User: The target is a DUF4325 domain-containing protein from Nostocales: MNRFIFPTAQSENTVTVCITDVLGDKFCVVCEDGKRVYEHIAAVFNAGKRVRLSFKNGEDITSAFLAEAFFRLYANYPEELVDTSLSIADVNSDDAADIECIIQDVKDFLKNPQRFRDAIVAVMGEDSL
The starting binder is a nanobody: QVQLVESGGGLVQAGGSLRLSCAASGFTSSAIFVGWYRQAPGKQRELVAAIIGYDMEIYGDSVKGRFTISRGNAKNTVYLQMNSLSVEDTAVYYCARLTRPRGSTSLDDLEPYWGQGTQVTVSS

Backbone model:
């Protein structure tokens, strides 16, 4: 599924969650707030609805913020549910590519954390872990 | 210009505490690994504490229960809280980070980065 399609907000079973509305009126998105964004998405999922996560007016969106939100989503919900129930809106192509990489990292880590440990040992040496 | 900068080192009495910070700048992707290593004079560098991926914390045997690694929520900052310090904890402490190049999803492309180190000296 292409989660970066920008549908018009016409589905009654879809809730738009705007990152700047969740976090306040500022463009600065602090990664501590990744948990807050996760909680709003989770509430919609628990109601059996889909989420359109909008990055409109967001600036300087950090990888730490994104990773915190997506890790919690994929850790607490079935992968297939997140993939079919979450769409990403109002991002440029560079940010979309970054978000997709983070989501894939999260999925890969949750499937096989030991593979990440092994890869780190290969770079850092046997005494690193 | 990617950079890791440690701070918070210094002189402390045995039994005391210190908190080290590692601020990362210039990185465009998340870290697969963030960690603290230390090297005492005449010894090999050893792992102190690390976070692998998102939530897997690991600790060296000699620091378990006394040291805690944590992420700052913003600005790619990692902390090491060091409690119950002893003279054996005297070392240069280094922050280390492994990241992917932007756009990569492969674990074969991990790039290591090291800080310059911060001295911790524990007096008896």
């Amino acid at each position: 599924m292409n989660r970066f399609i920008f549908p018009t907000a016409q589905s009654e079973n879809t809730v738009t969650v705007c990152i700047t509305d969740v976090l306040g009126d500022k463009f600065c998105v602090v990664c501590e707030d990744g948990k807050r964004v996760y909680e709003h998405i989770a509430a919609v999922f628990n109601a059996g609805k889909r989420v359109r996560l909008s990055f409109k007016n967001g600036e300087d969106i950090t990888s730490a913020f994104l990773a915190e939100a997506f890790f919690r989503l994929y850790a607490n919900y079935p992968e297939e549910l997140v993939d079919t129930s979450l769409s990403i809106a109002d991002v440029n192509s560079d940010d979309a590519a970054d978000i997709e990489c983070i989501i894939q990292d999260v999925k890969d880590f949750l499937k096989n954390p030991q593979r990440f440990r092994d890869a780190i040992v290969a770079v850092m040496g046997e005494d690193s872990l | 210009q990617v950079q890791l900068v440690e701070s918070g080192g210094g002189l402390v009495q045995a039994g005391g505490s210190l908190r080290l910070s590692c601020a990362a700048s210039g990185f465009t992707s998340s870290a697969i690994f963030v960690g603290w290593y230390r090297q005492a004079p005449g010894k090999q560098r050893e792992l102190v504490a690390a976070i692998i991926g998102y939530d897997m914390e690991i600790y060296g045997d000699s620091v378990k229960g006394r040291f805690t690694i944590s992420r700052g929520n913003a600005k790619n900052t990692v902390y090491l809280q060091m409690n119950s310090l002893s003279v054996e904890d005297t070392a240069v402490y280094y922050c280390a980070r492994l990241t992917r190049p932007r756009g990569s999803t492969s674990l074969d492309d991990l790039e290591p980065y090291w800080g310059q180190g911060t001295q911790v000296t524990v007096s008896s």
Where do they meet?

Reply: On a mostly helical surface. Numbering each chain sequentially, the binder covers the target's hydrophobic F71, F109, F116, I120, V123 and M124, while two CDR3 arginines pair with the target's D98 and D105. The structures are predicted, and every effect described is computed from the modelled interface rather than measured. Each candidate is compared with its parent, the best design so far.

User: In CDR2, I52 rests against target F116, R117, I120 and L129, while S104 in CDR3 has no stable contact. How does I52→L + S104→F change affinity for the target?

Reply: Probably lowers it. No reliable pose is predicted, so the cause is uncertain. Leucine's different branching may fit that patch poorly, or phenylalanine may crowd the CDR3 loop.

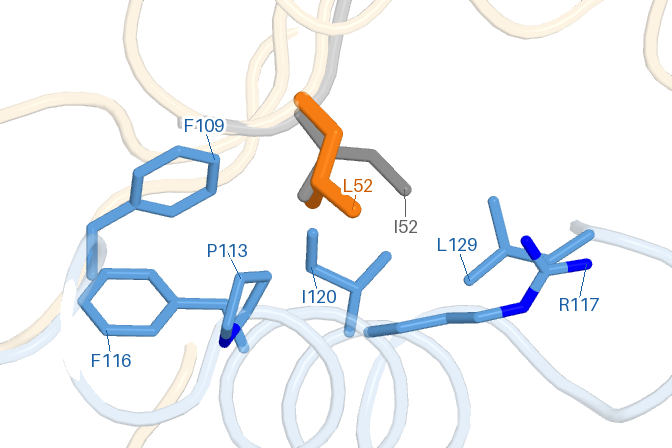
I52→L laid onto the parent's pose near target F116, R117, I120 and L129, with the old side chain gray, the new one orange and target residues blue. These views use one predicted model apiece and draw its polar contacts as dashes; the text counts only contacts that most of the models share.

User: D55 in CDR2 touches target F71, and P112 in CDR3 touches V123. How would binding shift if the binder took on D55→G + P112→V?

Reply: It is not expected to shift, so the parent stays. G55 only grazes F71, while V112 reaches target M124 as well as V123. Small gains and losses around the interface may cancel.

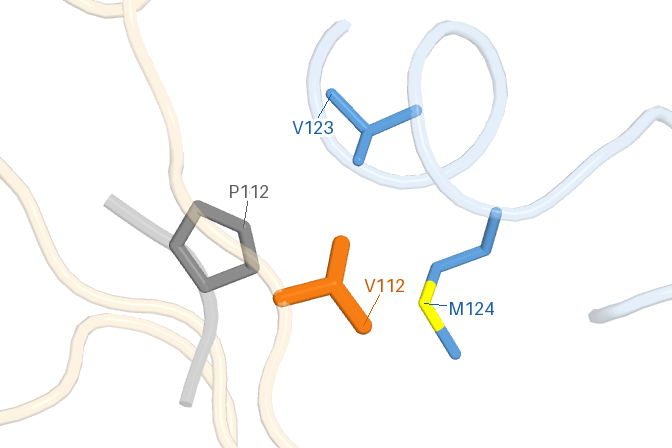
P112→V beside target V123 and M124.

User: I58 in CDR2 brushes target R117, and R102 in CDR3 forms a salt bridge with D98. State whether I58→V + R102→P is favourable or unfavourable for binding.

Reply: Neither; it looks neutral in the prediction and is not kept. V58 still brushes R117, and P102 loses the bridge, which suggests that this charge pair is dispensable.

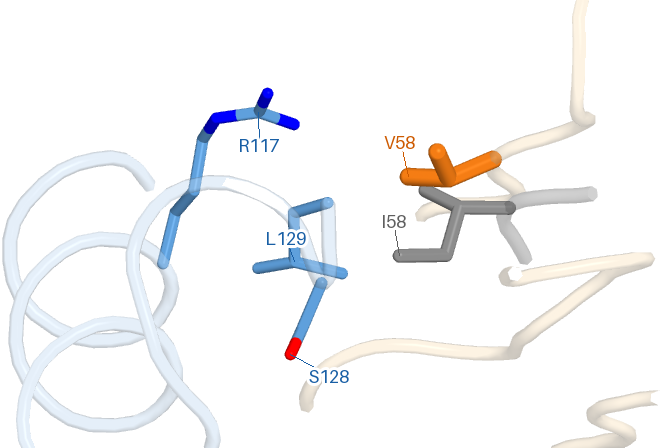
I58→V near target R117, S128 and L129.

User: Another CDR3 arginine, R100, bridges to target D105. So R100→F + R102→P: good idea or bad idea for binding?

Reply: Bad idea; predicted binding drops, and the pose is uncertain. Since P102 is tolerated in the previous candidate, the likelier cause is F100, whose ring cannot pair with a carboxylate.

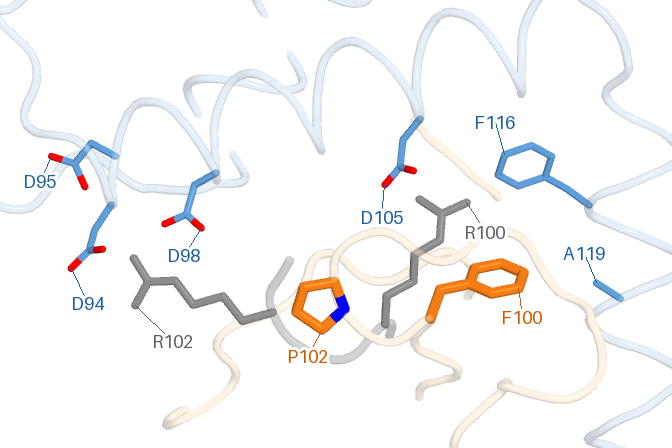
R100→F + R102→P laid onto the parent's pose near target D98 and D105.

User: How does R100→P + R102→P, replacing the same partners of target D105 and D98, change affinity?

Reply: It is predicted to lower it sharply, with no dependable pose. Only position 100 differs from the previous candidate, so proline appears more damaging there than phenylalanine. Besides lacking the charge, it restricts the backbone and may distort CDR3.

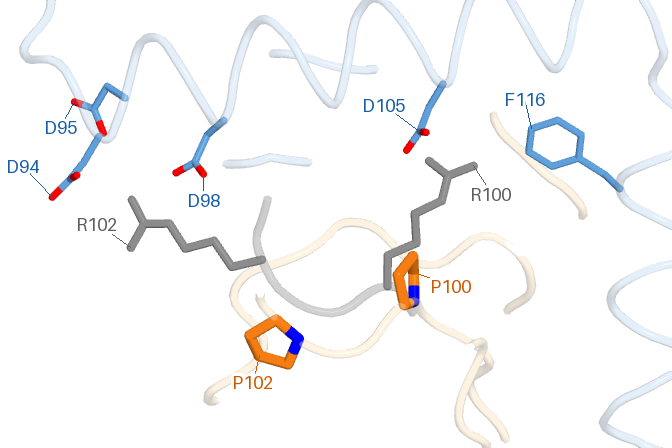
R100→P + R102→P laid onto the parent's pose near target D98, D105 and F116.

User: S30 in CDR1 grazes target S63 and D105, and L107 in CDR3 lies against R115, F116 and A119. How would binding shift with S30→D + L107→F?

Reply: Modelled binding stays level. D30 hydrogen-bonds to S63, and F107 keeps leucine's partners. The new bond may only repay the cost of taking water away from aspartate.

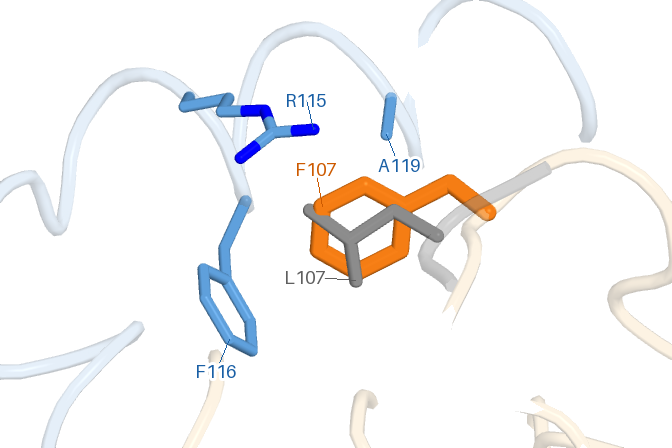
L107→F beside target R115, F116 and A119.

User: At those same positions, by target S63 and F116, is S30→K + L107→Y favourable or unfavourable?

Reply: Neither; the prediction is neutral. K30 finds no lasting partner, and Y107 covers target R115, F116 and A119. That patch seems to accept an aromatic ring without rewarding it.

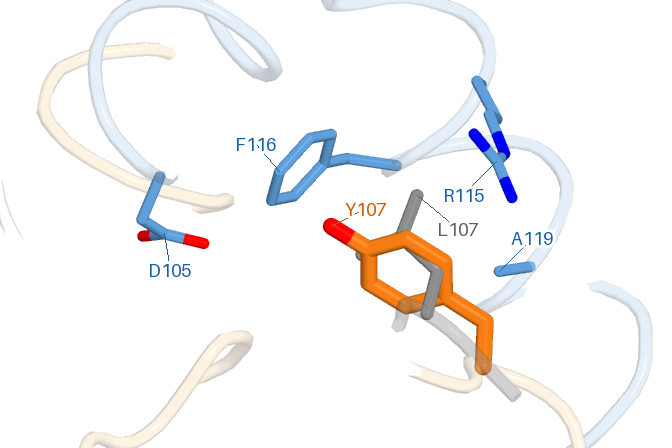
L107→Y near target D105, R115, F116 and A119.

User: Y54 in CDR2 nestles among target A67, F71, D105, V106 and F109, whereas S30 makes only glancing contact. S30→P + Y54→E: good idea or bad?

Reply: Bad; binding is expected to drop. The binder cannot be placed with confidence. Glutamate would bring negative charge into a largely hydrophobic pocket beside D105, though proline could also disturb CDR1.

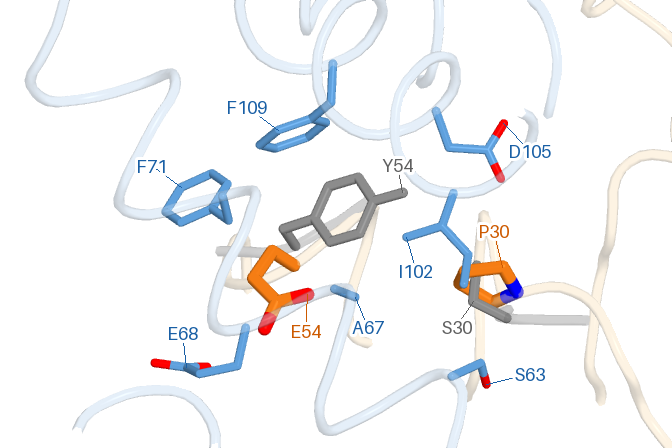
Y54→E + S30→P near target S63, A67, F71, D105 and F109.

User: I52 sits on the target's F116 and I120 patch, and R100 pairs with D105. What does I52→V + R100→E do to affinity?

Reply: The prediction is that it lowers it. The new contacts are unclear, but E100 would face a like charge at D105, and the smaller valine may leave a gap.

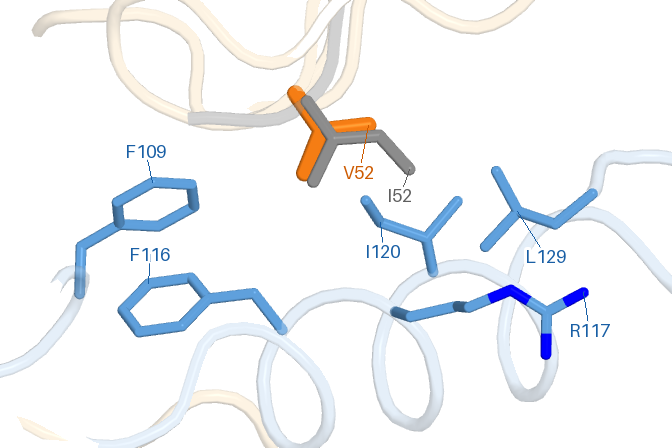
I52→V near target F116, R117, I120 and L129.

User: L110 in CDR3 touches target A119. How would binding shift with R100→N + L110→M, which also replaces the partner of D105?

Reply: It is expected to weaken. No trustworthy pose results. Asparagine is short and neutral, so it cannot reproduce the salt bridge; methionine's share cannot be separated out.

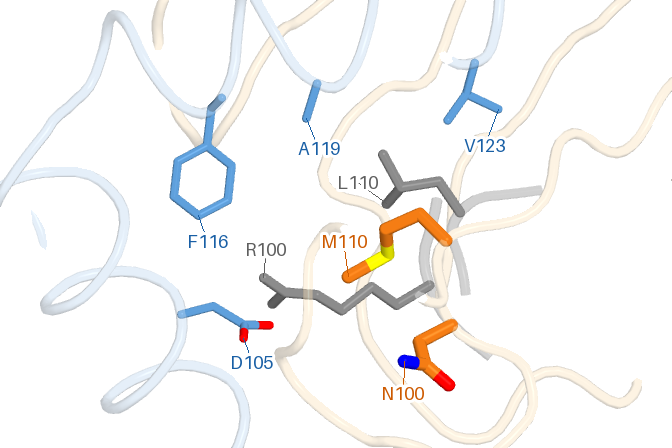
L110→M + R100→N near target D105, A119 and V123.

User: D55 leans on target F71, and R102 pairs with target D98. State whether D55→G + R102→P is favourable or unfavourable.

Reply: Neither; computed binding is about the same. G55 scarcely reaches F71, P102 has no regular partner, and framework Y37 loses its hydrogen bond to the backbone of target S128. None of these contacts seems essential in this parent.

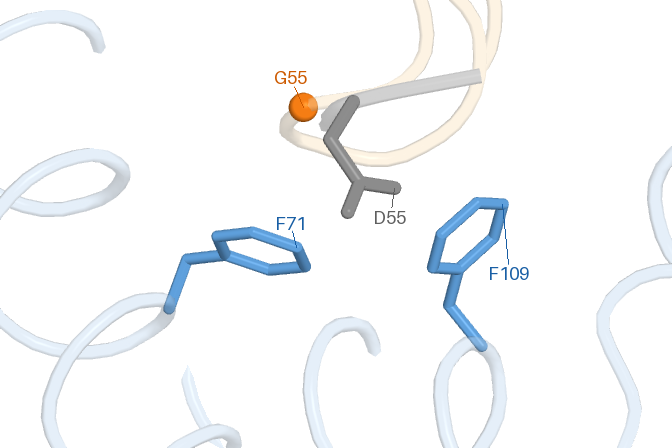
D55→G near target F71 and F109.

User: S30 skims target D105, and R100 bridges to it. S30→G + R100→N: good idea or bad?

Reply: Bad; predicted binding falls, and the pose is unresolved. Position 30 accepts aspartate and lysine in other candidates, which points toward the missing arginine, although glycine might loosen CDR1.

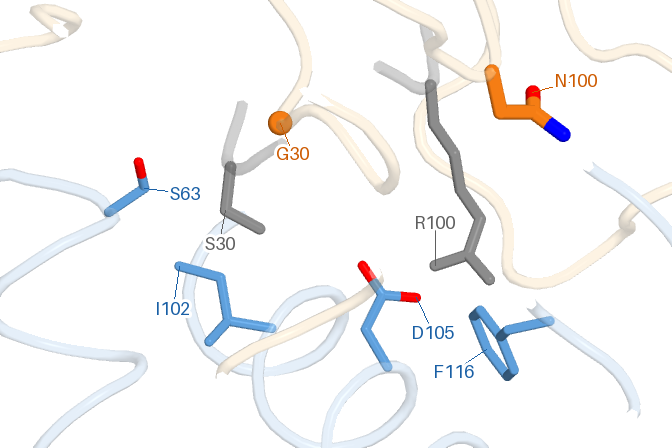
S30→G + R100→N near target S63, I102, D105 and F116.

User: With R100 facing target D105 and L107 against target R115, F116 and A119, how does R100→N + L107→R change affinity?

Reply: Predicted affinity falls steeply, and no pose is reliable. The drop exceeds those of the other N100 candidates, so R107 probably adds harm, perhaps by placing a positive charge beside target R115 where a hydrophobic side chain fits.

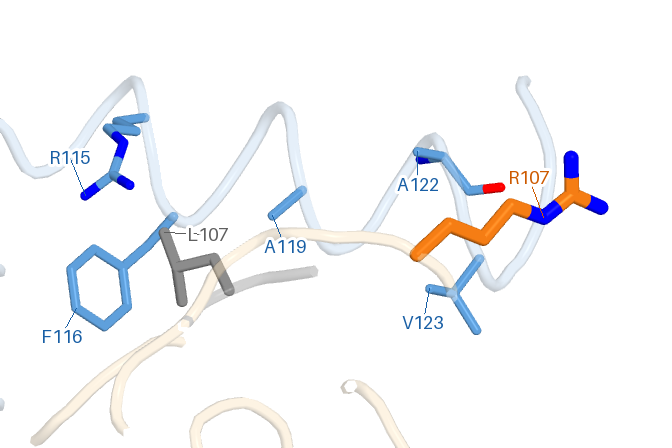
L107→R laid onto the parent's pose near target R115, F116 and A119.

User: I58 brushes target R117, and P112 rests on target V123. How would binding shift with I58→W + P112→V?

Reply: It is predicted to strengthen, and this candidate becomes the parent. W58 lies against target S128 and L129 and hydrogen-bonds to the S128 backbone, V112 touches M124, and the binder's Y37 switches from S128 to target E126. V112 also appears in a neutral candidate, so the large tryptophan ring is the likelier contributor, though neither change is tested alone.

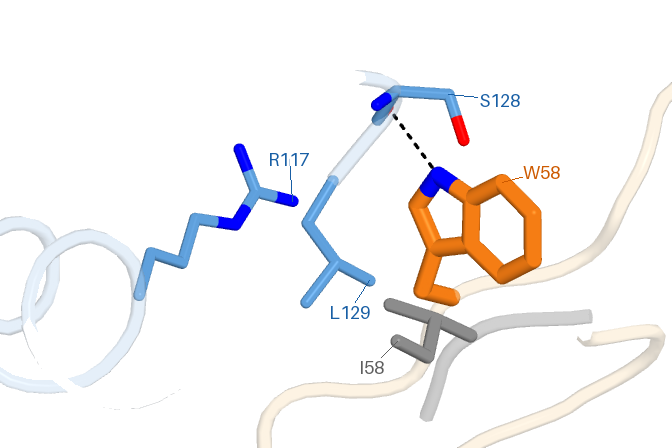
I58→W near target R117, S128 and L129.

User: G53 in CDR2 just grazes target F109 and F116, and D55 touches F71. Is G53→V + D55→F favourable or unfavourable?

Reply: Strongly favourable in the prediction, so both changes join the parent. The pose shifts: V53 presses against target F109 and F116, F55 covers A64, A67, E68 and F71, and Y54 gains target S63 and I102. Both new side chains plausibly bury hydrophobic surface, and removing aspartate may ease repulsion from E68. Their separate shares are unknown.

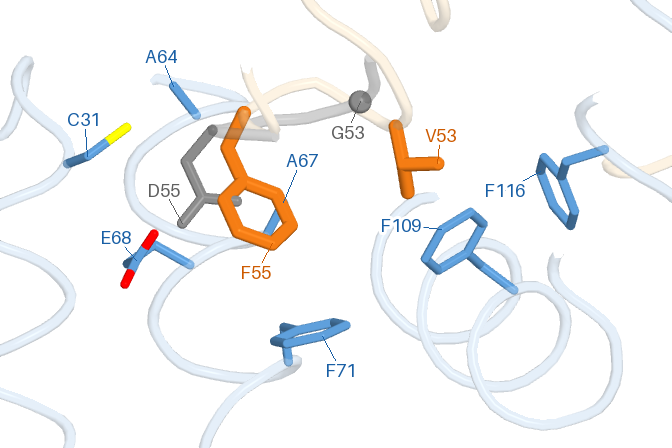
G53→V + D55→F, with the old binder laid onto the new pose, near target A64, A67, E68, F71, F109 and F116.

User: F55 now covers target A64, A67, E68 and F71, and R102 still pairs with D98. F55→G + R102→P: good idea or bad?

Reply: Bad; modelled binding drops sharply, so the parent stays. Neither new residue holds a contact, and Y54 loses its hydrogen bond to target D105. Because P102 is tolerated earlier, the loss of the phenyl ring is the likelier cause.

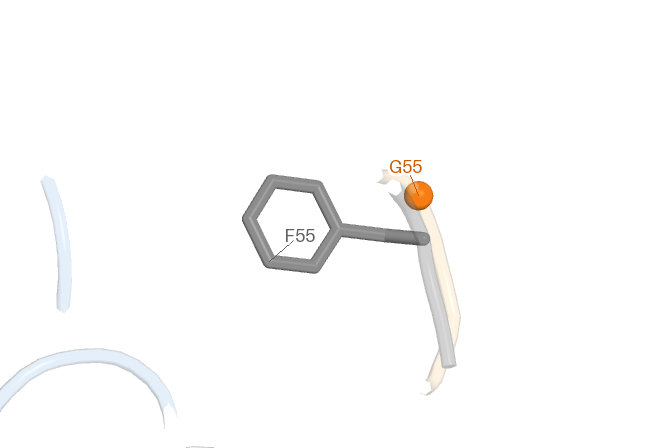
F55→G, with the old binder laid onto the new pose and no target residue close enough to draw.

User: Which design is best overall?

Reply: The one carrying G53→V + D55→F + I58→W + P112→V: QVQLVESGGGLVQAGGSLRLSCAASGFTSSAIFVGWYRQAPGKQRELVAAIIVYFMEWYGDSVKGRFTISRGNAKNTVYLQMNSLSVEDTAVYYCARLTRPRGSTSLDDLEVYWGQGTQVTVSS
It is predicted to bind far better than the start, with a confidently modelled interface.

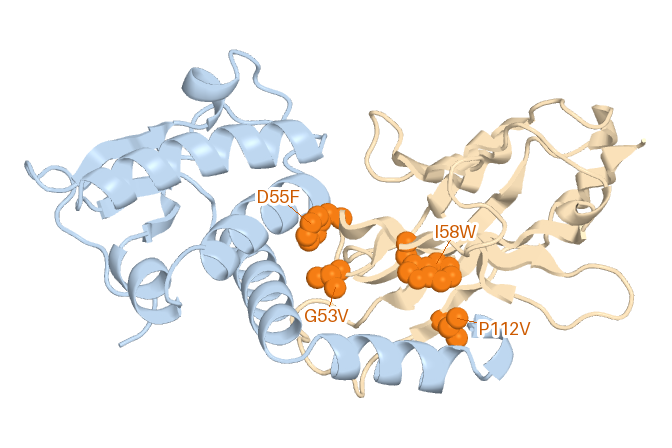
The final complex, with the target pale blue, the binder pale orange and the side chains changed from the start as orange spheres.

User: What does this target want from a binder?

Reply: The predictions favour a hydrophobic CDR2: V53 against target F109 and F116, Y54 reaching D105 with a hydrogen bond, and an aromatic F55 along the helix from A64 to F71. In CDR3 they favour arginine at 100 opposite target D105, leucine or an aromatic ring at 107, and nonpolar L98, L110 and V112 over target A119, I120, V123 and M124. W58 accompanies a gain, although it has no steady contact in the final pose. Binder positions 30 and 102 look more forgiving.

Avoid replacing R100, especially with proline: every candidate without it is predicted to bind worse. The paired changes also argue, less directly, against glutamate at 54, arginine at 107, glycine in place of F55 and substitutes for I52.